Client: The target is a WGR domain-containing protein from Desulfuromonadia.

Target sequence: MSATSRFTSYCRCQLVLINPALNRRRIYFLEICQGLFHVVLFRAWGRIGYRVRCKEEWYPKIEDAVKEANRLYREKTRKGYRETSHY

Starting minibinder: MKKYMYIAQYIGTVMVDGMFEREFHTSIKDFTAKSKKDLKEKIEEIAKEAKRIHFRDYGDFFDYKVGVFVFDENGELVASVDAFEGKVIFN

Modelled complex:
């Protein structure tokens, strides 16, 4: 049975893991955008306020990027990351 | 006096020699507010400052967004604002 998918097309999602008592302040950002000849899945993650790591993965079709973005979203939400507001 | 923390987020694309690169930058700062009215006013000022920082440091970005996200001392999101729209949205 498939679950409701967070990504269905070009969009962005910011996930945070914040626990002030443990001094834990992490961000995981996902975005699907259109490149010149491919679809781009952009990821940015790390400790908030410090230099984050970034990675772009290129896909021939948006469906492939959507599949991976949803996999990552589920993985991070299982680890306690929570989505902020959409924009 | 209640304690809060905000995250400012700057996202955009730069083009250098025909290459598009997506960039993502954050900053974080603790602050306090004595009432909900004071909180709203401080968030509005934070958003204005975030907008100024965007033009100062990331003014060459395309397809950009600047967001401010405010958390209480328990780590719960209590407010957000798109710095260019300026309207504070409370949870």
């Amino acid at each position: 049975m498939s679950a409701t998918s967070r990504f269905t097309s070009y969009c962005r999602c910011q996930l945070v893991l914040i626990n002030p008592a443990l001094n834990r302040r992490r961000i995981y950002f996902l975005e699907i955008c259109q490149g010149l000849f491919h679809v781009v899945l952009f990821r940015a993650w790390g400790r908030i306020g410090y230099r984050v790591r970034c990675k772009e993965e290129w896909y021939p079709k948006i469906e492939d990027a959507v599949k991976e973005a949803n996999r990552l979203y589920r993985e991070k939400t299982r680890k306690g990351y929570r989505e902020t507001s959409h924009y | 006096m209640k304690k809060y923390m905000y995250i400012a987020q700057y996202i955009g694309t730069v083009m250098v020699d025909g290459m598009f690169e997506r960039e993502f930058h954050t900053s974080i700062k603790d602050f306090t507010a004595k009432s909900k009215k004071d909180l709203k006013e401080k968030i509005e000022e934070i958003a204005k400052e975030a907008k100024r920082i965007h033009f100062r440091d990331y003014g060459d970005f395309f397809d950009y967004k600047v967001g401010v996200f405010v958390f209480d001392e328990n780590g719960e999101l209590v407010a957000s604002v798109d710095a260019f729209e300026g309207k504070v949205i409370f949870n």

Consultant: Every structure and binding outcome we discuss is a computational prediction, and none comes from an assay.

Client: The first step is Q9Y with F20Y. On binder strand 1, Q9 hydrogen-bonds to target Q14 and Y87; on strand 2, F20 rests against target L36. What is your best estimate: does the pair strengthen, weaken or preserve binding?

Consultant: Preserves it, by this estimate, so the starting design remains the current lead. Binder Y9 trades both hydrogen bonds for packing against target Q14, Y20 still meets target L36, and binder T26 picks up target I27. The new packing may offset the lost bonds.

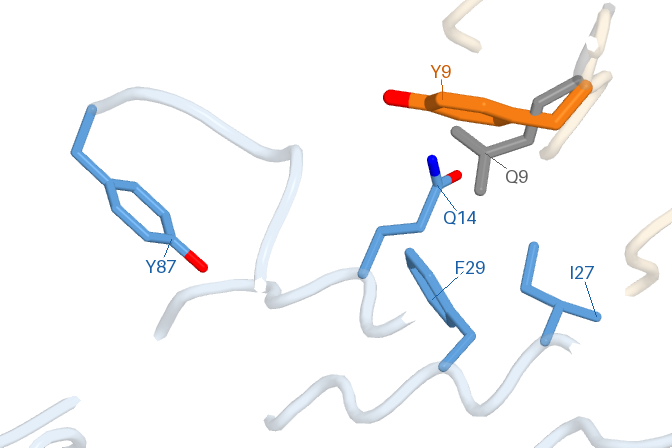
Q9Y, with the old side chain gray, the new one orange, and target Q14, I27, F29 and Y87 blue. In every panel, a dashed line is a polar contact in that particular model; some don't hold up in repeat predictions, and the text doesn't count them.

Client: Binder M5, on strand 1, contacts target I18 and R25, while F24, on strand 2, sits among target I27, F29, F42 and A44. Does M5K with F24M weaken or strengthen the association?

Consultant: Weakens it, in the prediction. No reliable bound arrangement emerges. Losing an aromatic ring from a hydrophobic patch is a plausible cause, but this step cannot separate the two mutations.

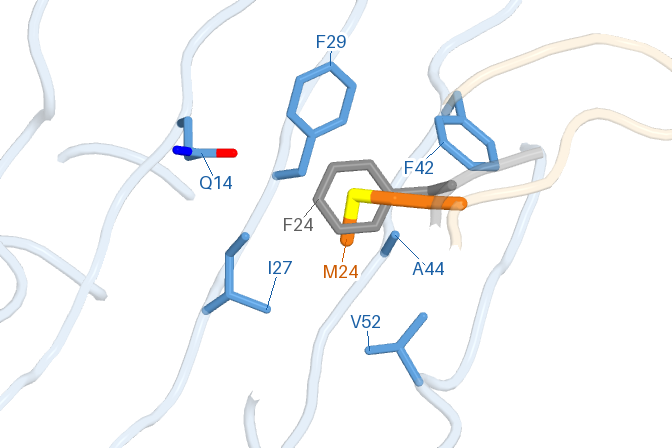
F24M beside target Q14, I27, F29, F42, A44 and V52.

Client: On binder strand 3, F69 lies against target Q14, T84 and Y87. Would F69A be a gain or a loss?

Consultant: Neither one, as modelled, and the current lead stays. Alanine makes no lasting contact with the target, which suggests that the ring contributes little despite the surface it covers.

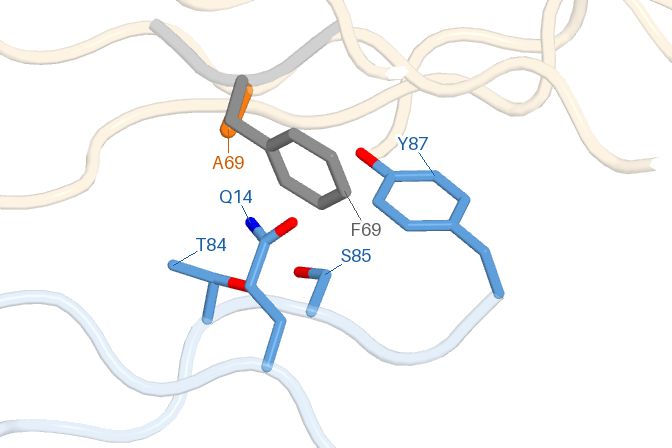
F69A beside target Q14, T84, S85 and Y87.

Client: I7, on binder strand 1, touches target I48. Can you tell me whether I7R improves or worsens binding?

Consultant: Worsens it greatly, by prediction, leaving no dependable model of the complex. Arginine probably forces a long, charged side chain into a place where two nonpolar isoleucines fit together.

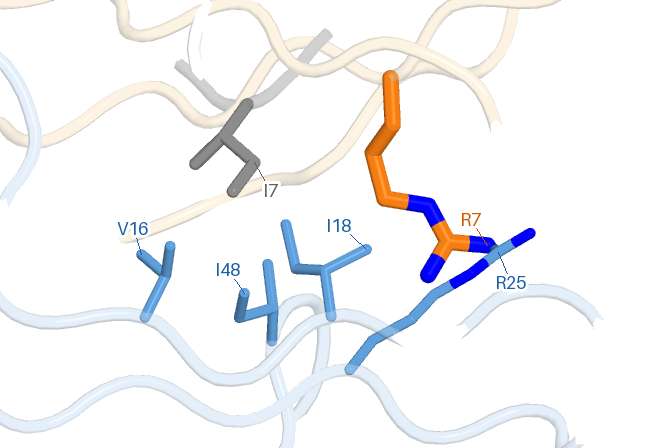
I7R, overlaid on the earlier design's pose, with target V16, I18, R25 and I48.

Client: Binder F24 occupies that hydrophobic patch, and F71, on strand 3, covers target V16 and I18. Could F24A with F71M boost affinity?

Consultant: No, predicted binding falls sharply, and the binder's placement becomes uncertain. Removing two aromatic rings likely strips away much nonpolar packing, though each mutation's share is unknown.

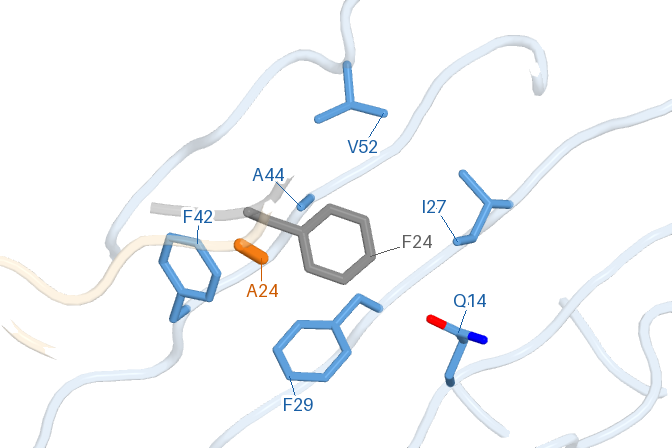
F24A beside target Q14, I27, F29, F42, A44 and V52.

Client: The next step pairs F24P, at the same patch, with N74S, in a binder loop that grazes target P20. Should this be considered a gain-of-binding variant?

Consultant: No, it is expected to lose binding heavily, and no trustworthy complex emerges. Proline lacks both the aromatic ring and the backbone NH that strands use for pairing, so it may disturb packing and strand shape together. A contribution from N74S cannot be excluded.

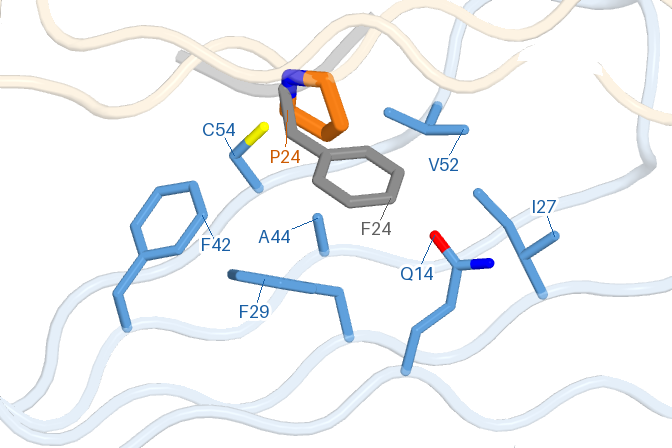
F24P beside target Q14, I27, F29, F42, A44, V52 and C54.

Client: R22, on binder strand 2, forms a salt bridge with target E31, leans on target F42 and makes a backbone hydrogen bond to target E56. It also sits near the target's like-charged R12. What is your best estimate for R22A?

Consultant: It weakens binding severely, by this estimate, with no clear docking position left. This single mutation suggests that the salt bridge and the long side chain's packing outweigh any repulsion from target R12.

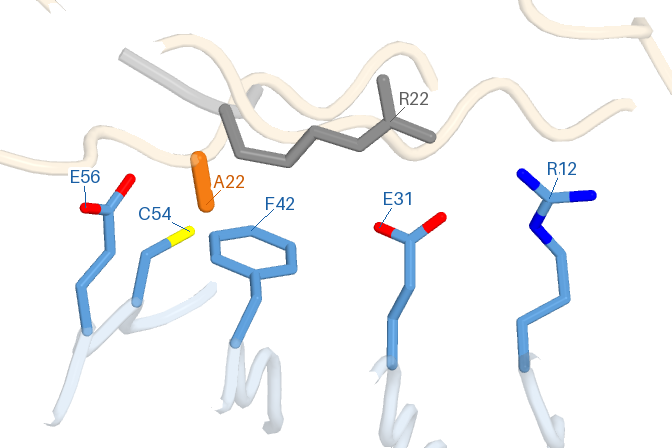
R22A, overlaid on the earlier design's pose, with target R12, E31, F42, C54 and E56.

Client: L77, in a binder loop, rests on target T84. Does L77E weaken or strengthen the association?

Consultant: Strengthens it greatly, as computed, and this becomes the current lead. Binder E77 keeps the contact with target T84, adds packing against S85, and hydrogen-bonds to both that serine's backbone and its side chain. A carboxylate can accept hydrogen bonds where leucine cannot, which likely suits this polar stretch.

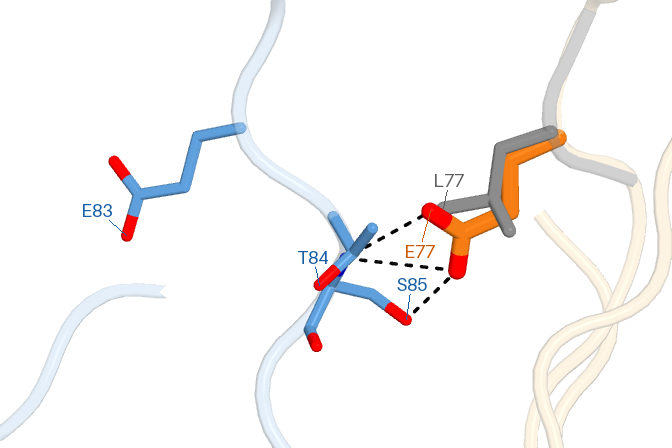
L77E beside target E83, T84 and S85.

Client: Back to binder F24 in its hydrophobic patch, and N74 at the edge of target P20. Would F24W with N74L be a gain or a loss?

Consultant: A large predicted loss. Binder W24 keeps target I27, F29, F42 and A44 and reaches V52, while binder L74 still only grazes target P20. However, binder T26 loses its hydrogen bond to the backbone of target G49. The bulkier ring may nudge the strand out of place, although N74L could also matter.

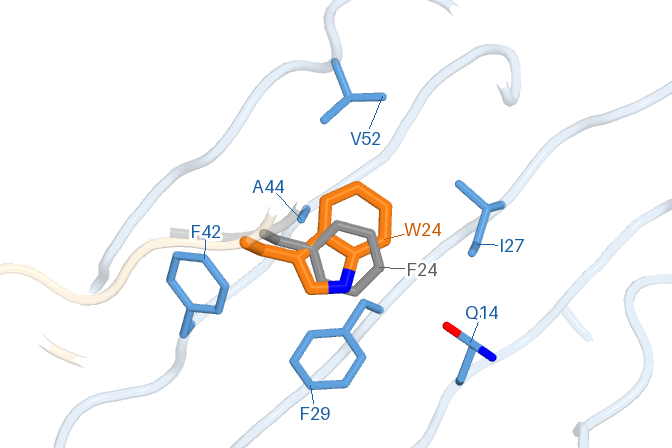
F24W beside target Q14, I27, F29, F42, A44 and V52.

Client: Binder loop residue E76 forms a salt bridge with target R82. Can you tell me whether E76H improves or worsens binding?

Consultant: Neither; it looks neutral in the prediction, so the current lead keeps E76. Histidine finds no stable partner. The bridge may be worth little because water competes well for charges on a loop.

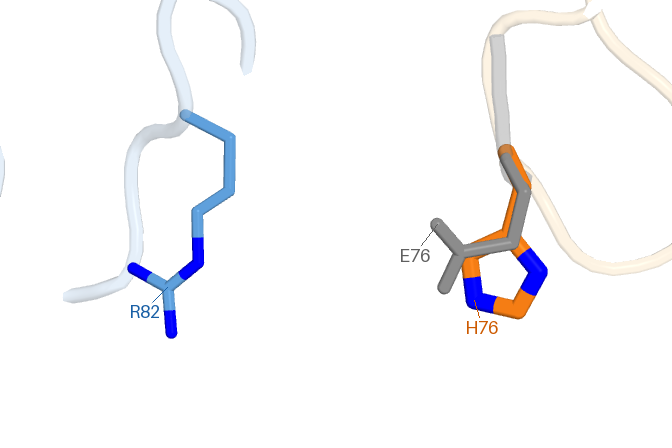
E76H beside target R82.

Client: On binder strand 2, E21 has no lasting target contact, and T26 hydrogen-bonds to the backbone of target G49. Could E21R with T26Q boost affinity?

Consultant: Yes, it is predicted to boost binding, and both mutations join the current lead. Binder Q26 hydrogen-bonds to the backbone of target R47 and Y50 and lies against I48 and G49, whereas binder R21 merely brushes target E56. Binder I28 gains target G49, and M5 loses target I18. Glutamine's longer reach into the target loop is the more visible explanation, but the charge reversal at binder position 21 may help too.

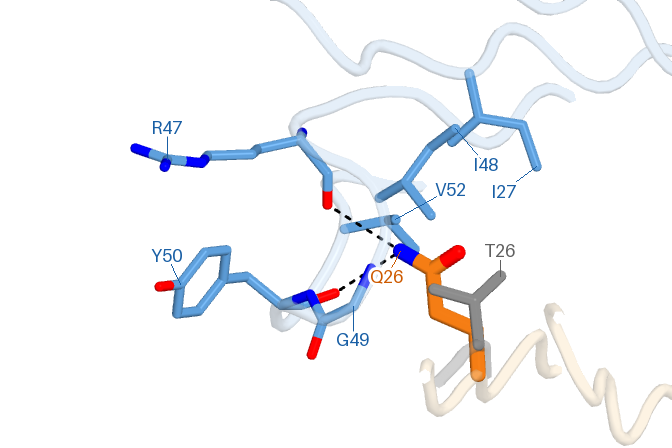
T26Q beside target I27, R47, I48, G49, Y50 and V52.

Client: Binder E23, on strand 2, just brushes target F42, and D82, on strand 4, contacts target Y87. Should E23P with D82H be considered a gain-of-binding variant?

Consultant: No, it loses binding in the model. Binder P23 has no lasting contact, while H82 stays on target Y87. Packing appears elsewhere, at target L36, W58 and S85, but binder Q9 loses its bond to target Y87, F24 slips off target I27, and Q26 off target G49. Proline may distort the strand between binder R22 and F24, though either mutation could be responsible.

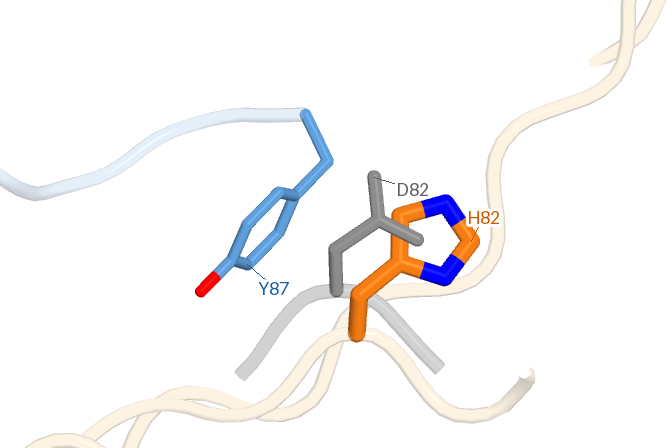
D82H beside target Y87.

Client: What is your best estimate for D82T alone, at that same contact with target Y87?

Consultant: It weakens binding, by this estimate. Threonine still meets target Y87, and binder I11 now does too. Binder F69 moves from target T84 to S85, and K65 stops packing against target R12. These shifts don't clearly explain the loss. Both variants lacking the aspartate fare worse, so its charge may be useful.

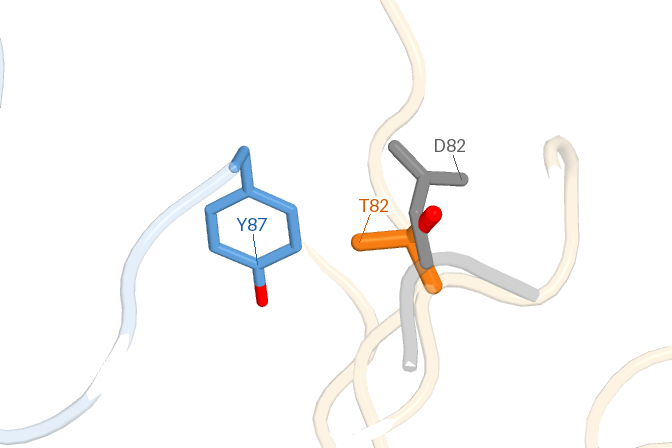
D82T beside target Y87.

Client: Binder M5 now touches target R25, and R22 has its contacts with target E31, F42 and E56. Does M5V with R22I weaken or strengthen the association?

Consultant: Weakens it, as predicted. Binder V5 hardly reaches target R25. Binder I22 packs against target F42 and E56 and keeps the backbone bond, but the salt bridge is gone. Binder S80 gains a hydrogen bond to target Y87 as Q9 loses one, and Q26 loses its bond to target R47. Taken with R22A, this suggests that the bridge to target E31 matters, although M5V may share the blame.

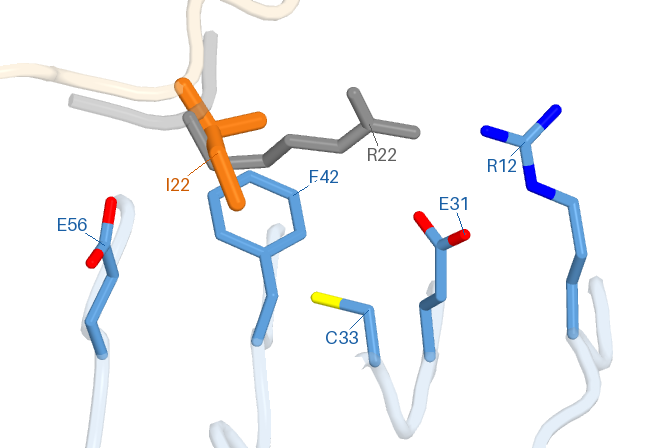
R22I beside target R12, E31, C33, F42 and E56.

Client: Binder Q9 hydrogen-bonds to target Q14 and Y87. Would Q9T be a gain or a loss?

Consultant: A predicted gain, and it becomes the current lead. Binder T9 keeps only the bond to target Y87, which binder I11 now contacts as well. Binder Q26 shifts a backbone bond from target R47 to G49 while losing its packing there, and F24 loses a contact with target V52. Threonine is short and favors strands, so it may let the surfaces settle together better even with a hydrogen bond gone.

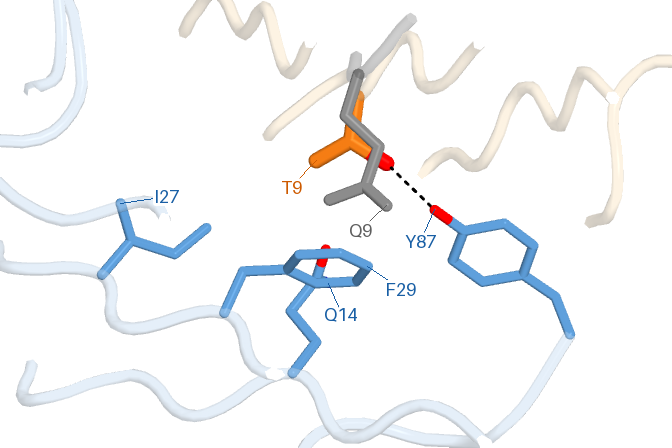
Q9T beside target Q14, I27, F29 and Y87.

Client: In the current lead, binder F20 has no persistent target contact, and S80, on strand 4, skims target S85. Can you tell me whether F20P with S80T improves or worsens binding?

Consultant: Improves it, as computed, and both enter the current lead. Binder P20 rests on target L36, and T80 on target S85. Binder T9 adds packing against target Y87, F24 regains target V52, and Q26 recovers its bond to target R47. Proline may hold this part of strand 2 in a useful shape, and threonine's extra methyl may fill a gap, but neither effect is isolated.

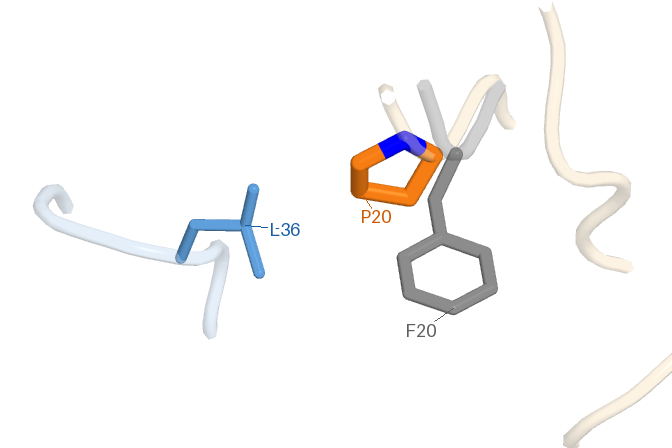
F20P beside target L36.

Client: K65, on binder strand 3, lies against target Y87 and the like-charged R12. Could K65R boost affinity?

Consultant: No, predicted binding stays level, and the current lead keeps lysine. Arginine makes the same contacts and leaves a positive charge beside target R12, which is probably why little changes.

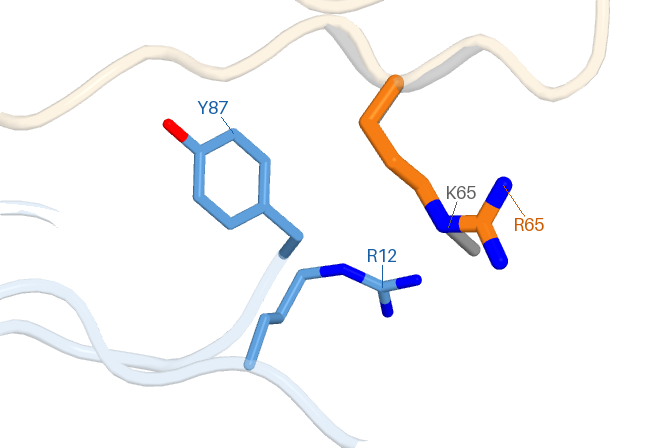
K65R beside target R12 and Y87.

Client: Binder M5 still rests on target R25. Should M5K alone be considered a gain-of-binding variant?

Consultant: No, it is neutral as modelled, so methionine stays. Lysine also lies along target R25, but brings a like charge close, and binder D30 loses its salt bridge to that arginine. This part of the interface seems tolerant. That points to F24M as the likelier cause of the earlier paired loss, though the surrounding design has since changed.

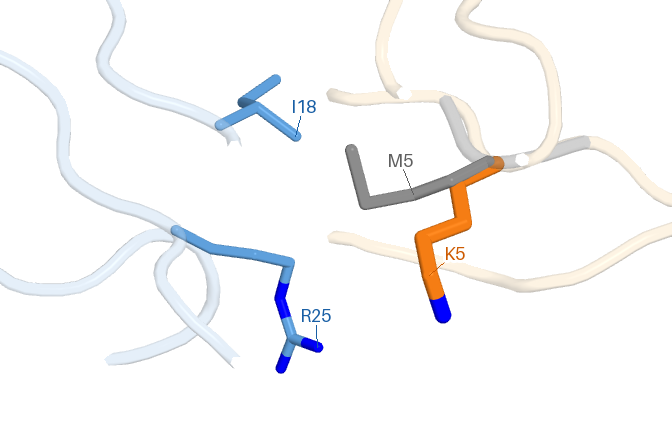
M5K beside target I18 and R25.

Client: Which design comes out best overall?

Consultant: The one carrying Q9T, F20P, E21R, T26Q, L77E and S80T. It is predicted to bind far better than the start, and its interface is modelled with confidence.

Final sequence: MKKYMYIATYIGTVMVDGMPRREFHQSIKDFTAKSKKDLKEKIEEIAKEAKRIHFRDYGDFFDYKVGVFVFDENGEEVATVDAFEGKVIFN

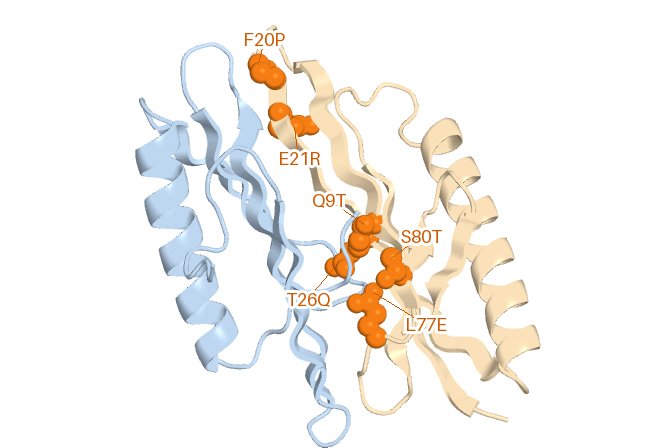
The whole final complex, with the target pale blue, the binder pale orange and side chains that differ from the start as orange spheres.

Client: What does this target want from a binder?

Consultant: The predictions favor an interface built around binder strand 2. They prefer phenylalanine at 24, against target I27, F29, F42, A44 and V52, although every replacement there comes with a second mutation. They also favor arginine at binder 22 to pair with target E31, and nonpolar isoleucine at binder 7 against target I48.

Around that core, they favor polar side chains of suitable length: glutamate at binder 77 for target S85, threonine at 9 for target Y87, and the original aspartate at 82. Glutamine at binder 26, reaching the backbone of target R47, G49 and Y50, is favored together with R21, as is binder P20 with T80.

They argue against arginine at binder 7, giving up the charge at 22 or 82, and shrinking or enlarging the ring at 24. Proline appears in losing pairs at 23 and 24 but a winning pair at 20, so its location likely matters. The single mutations at binder 5, 65, 69 and 76 make little predicted difference, so a visible contact need not be one that carries the interface.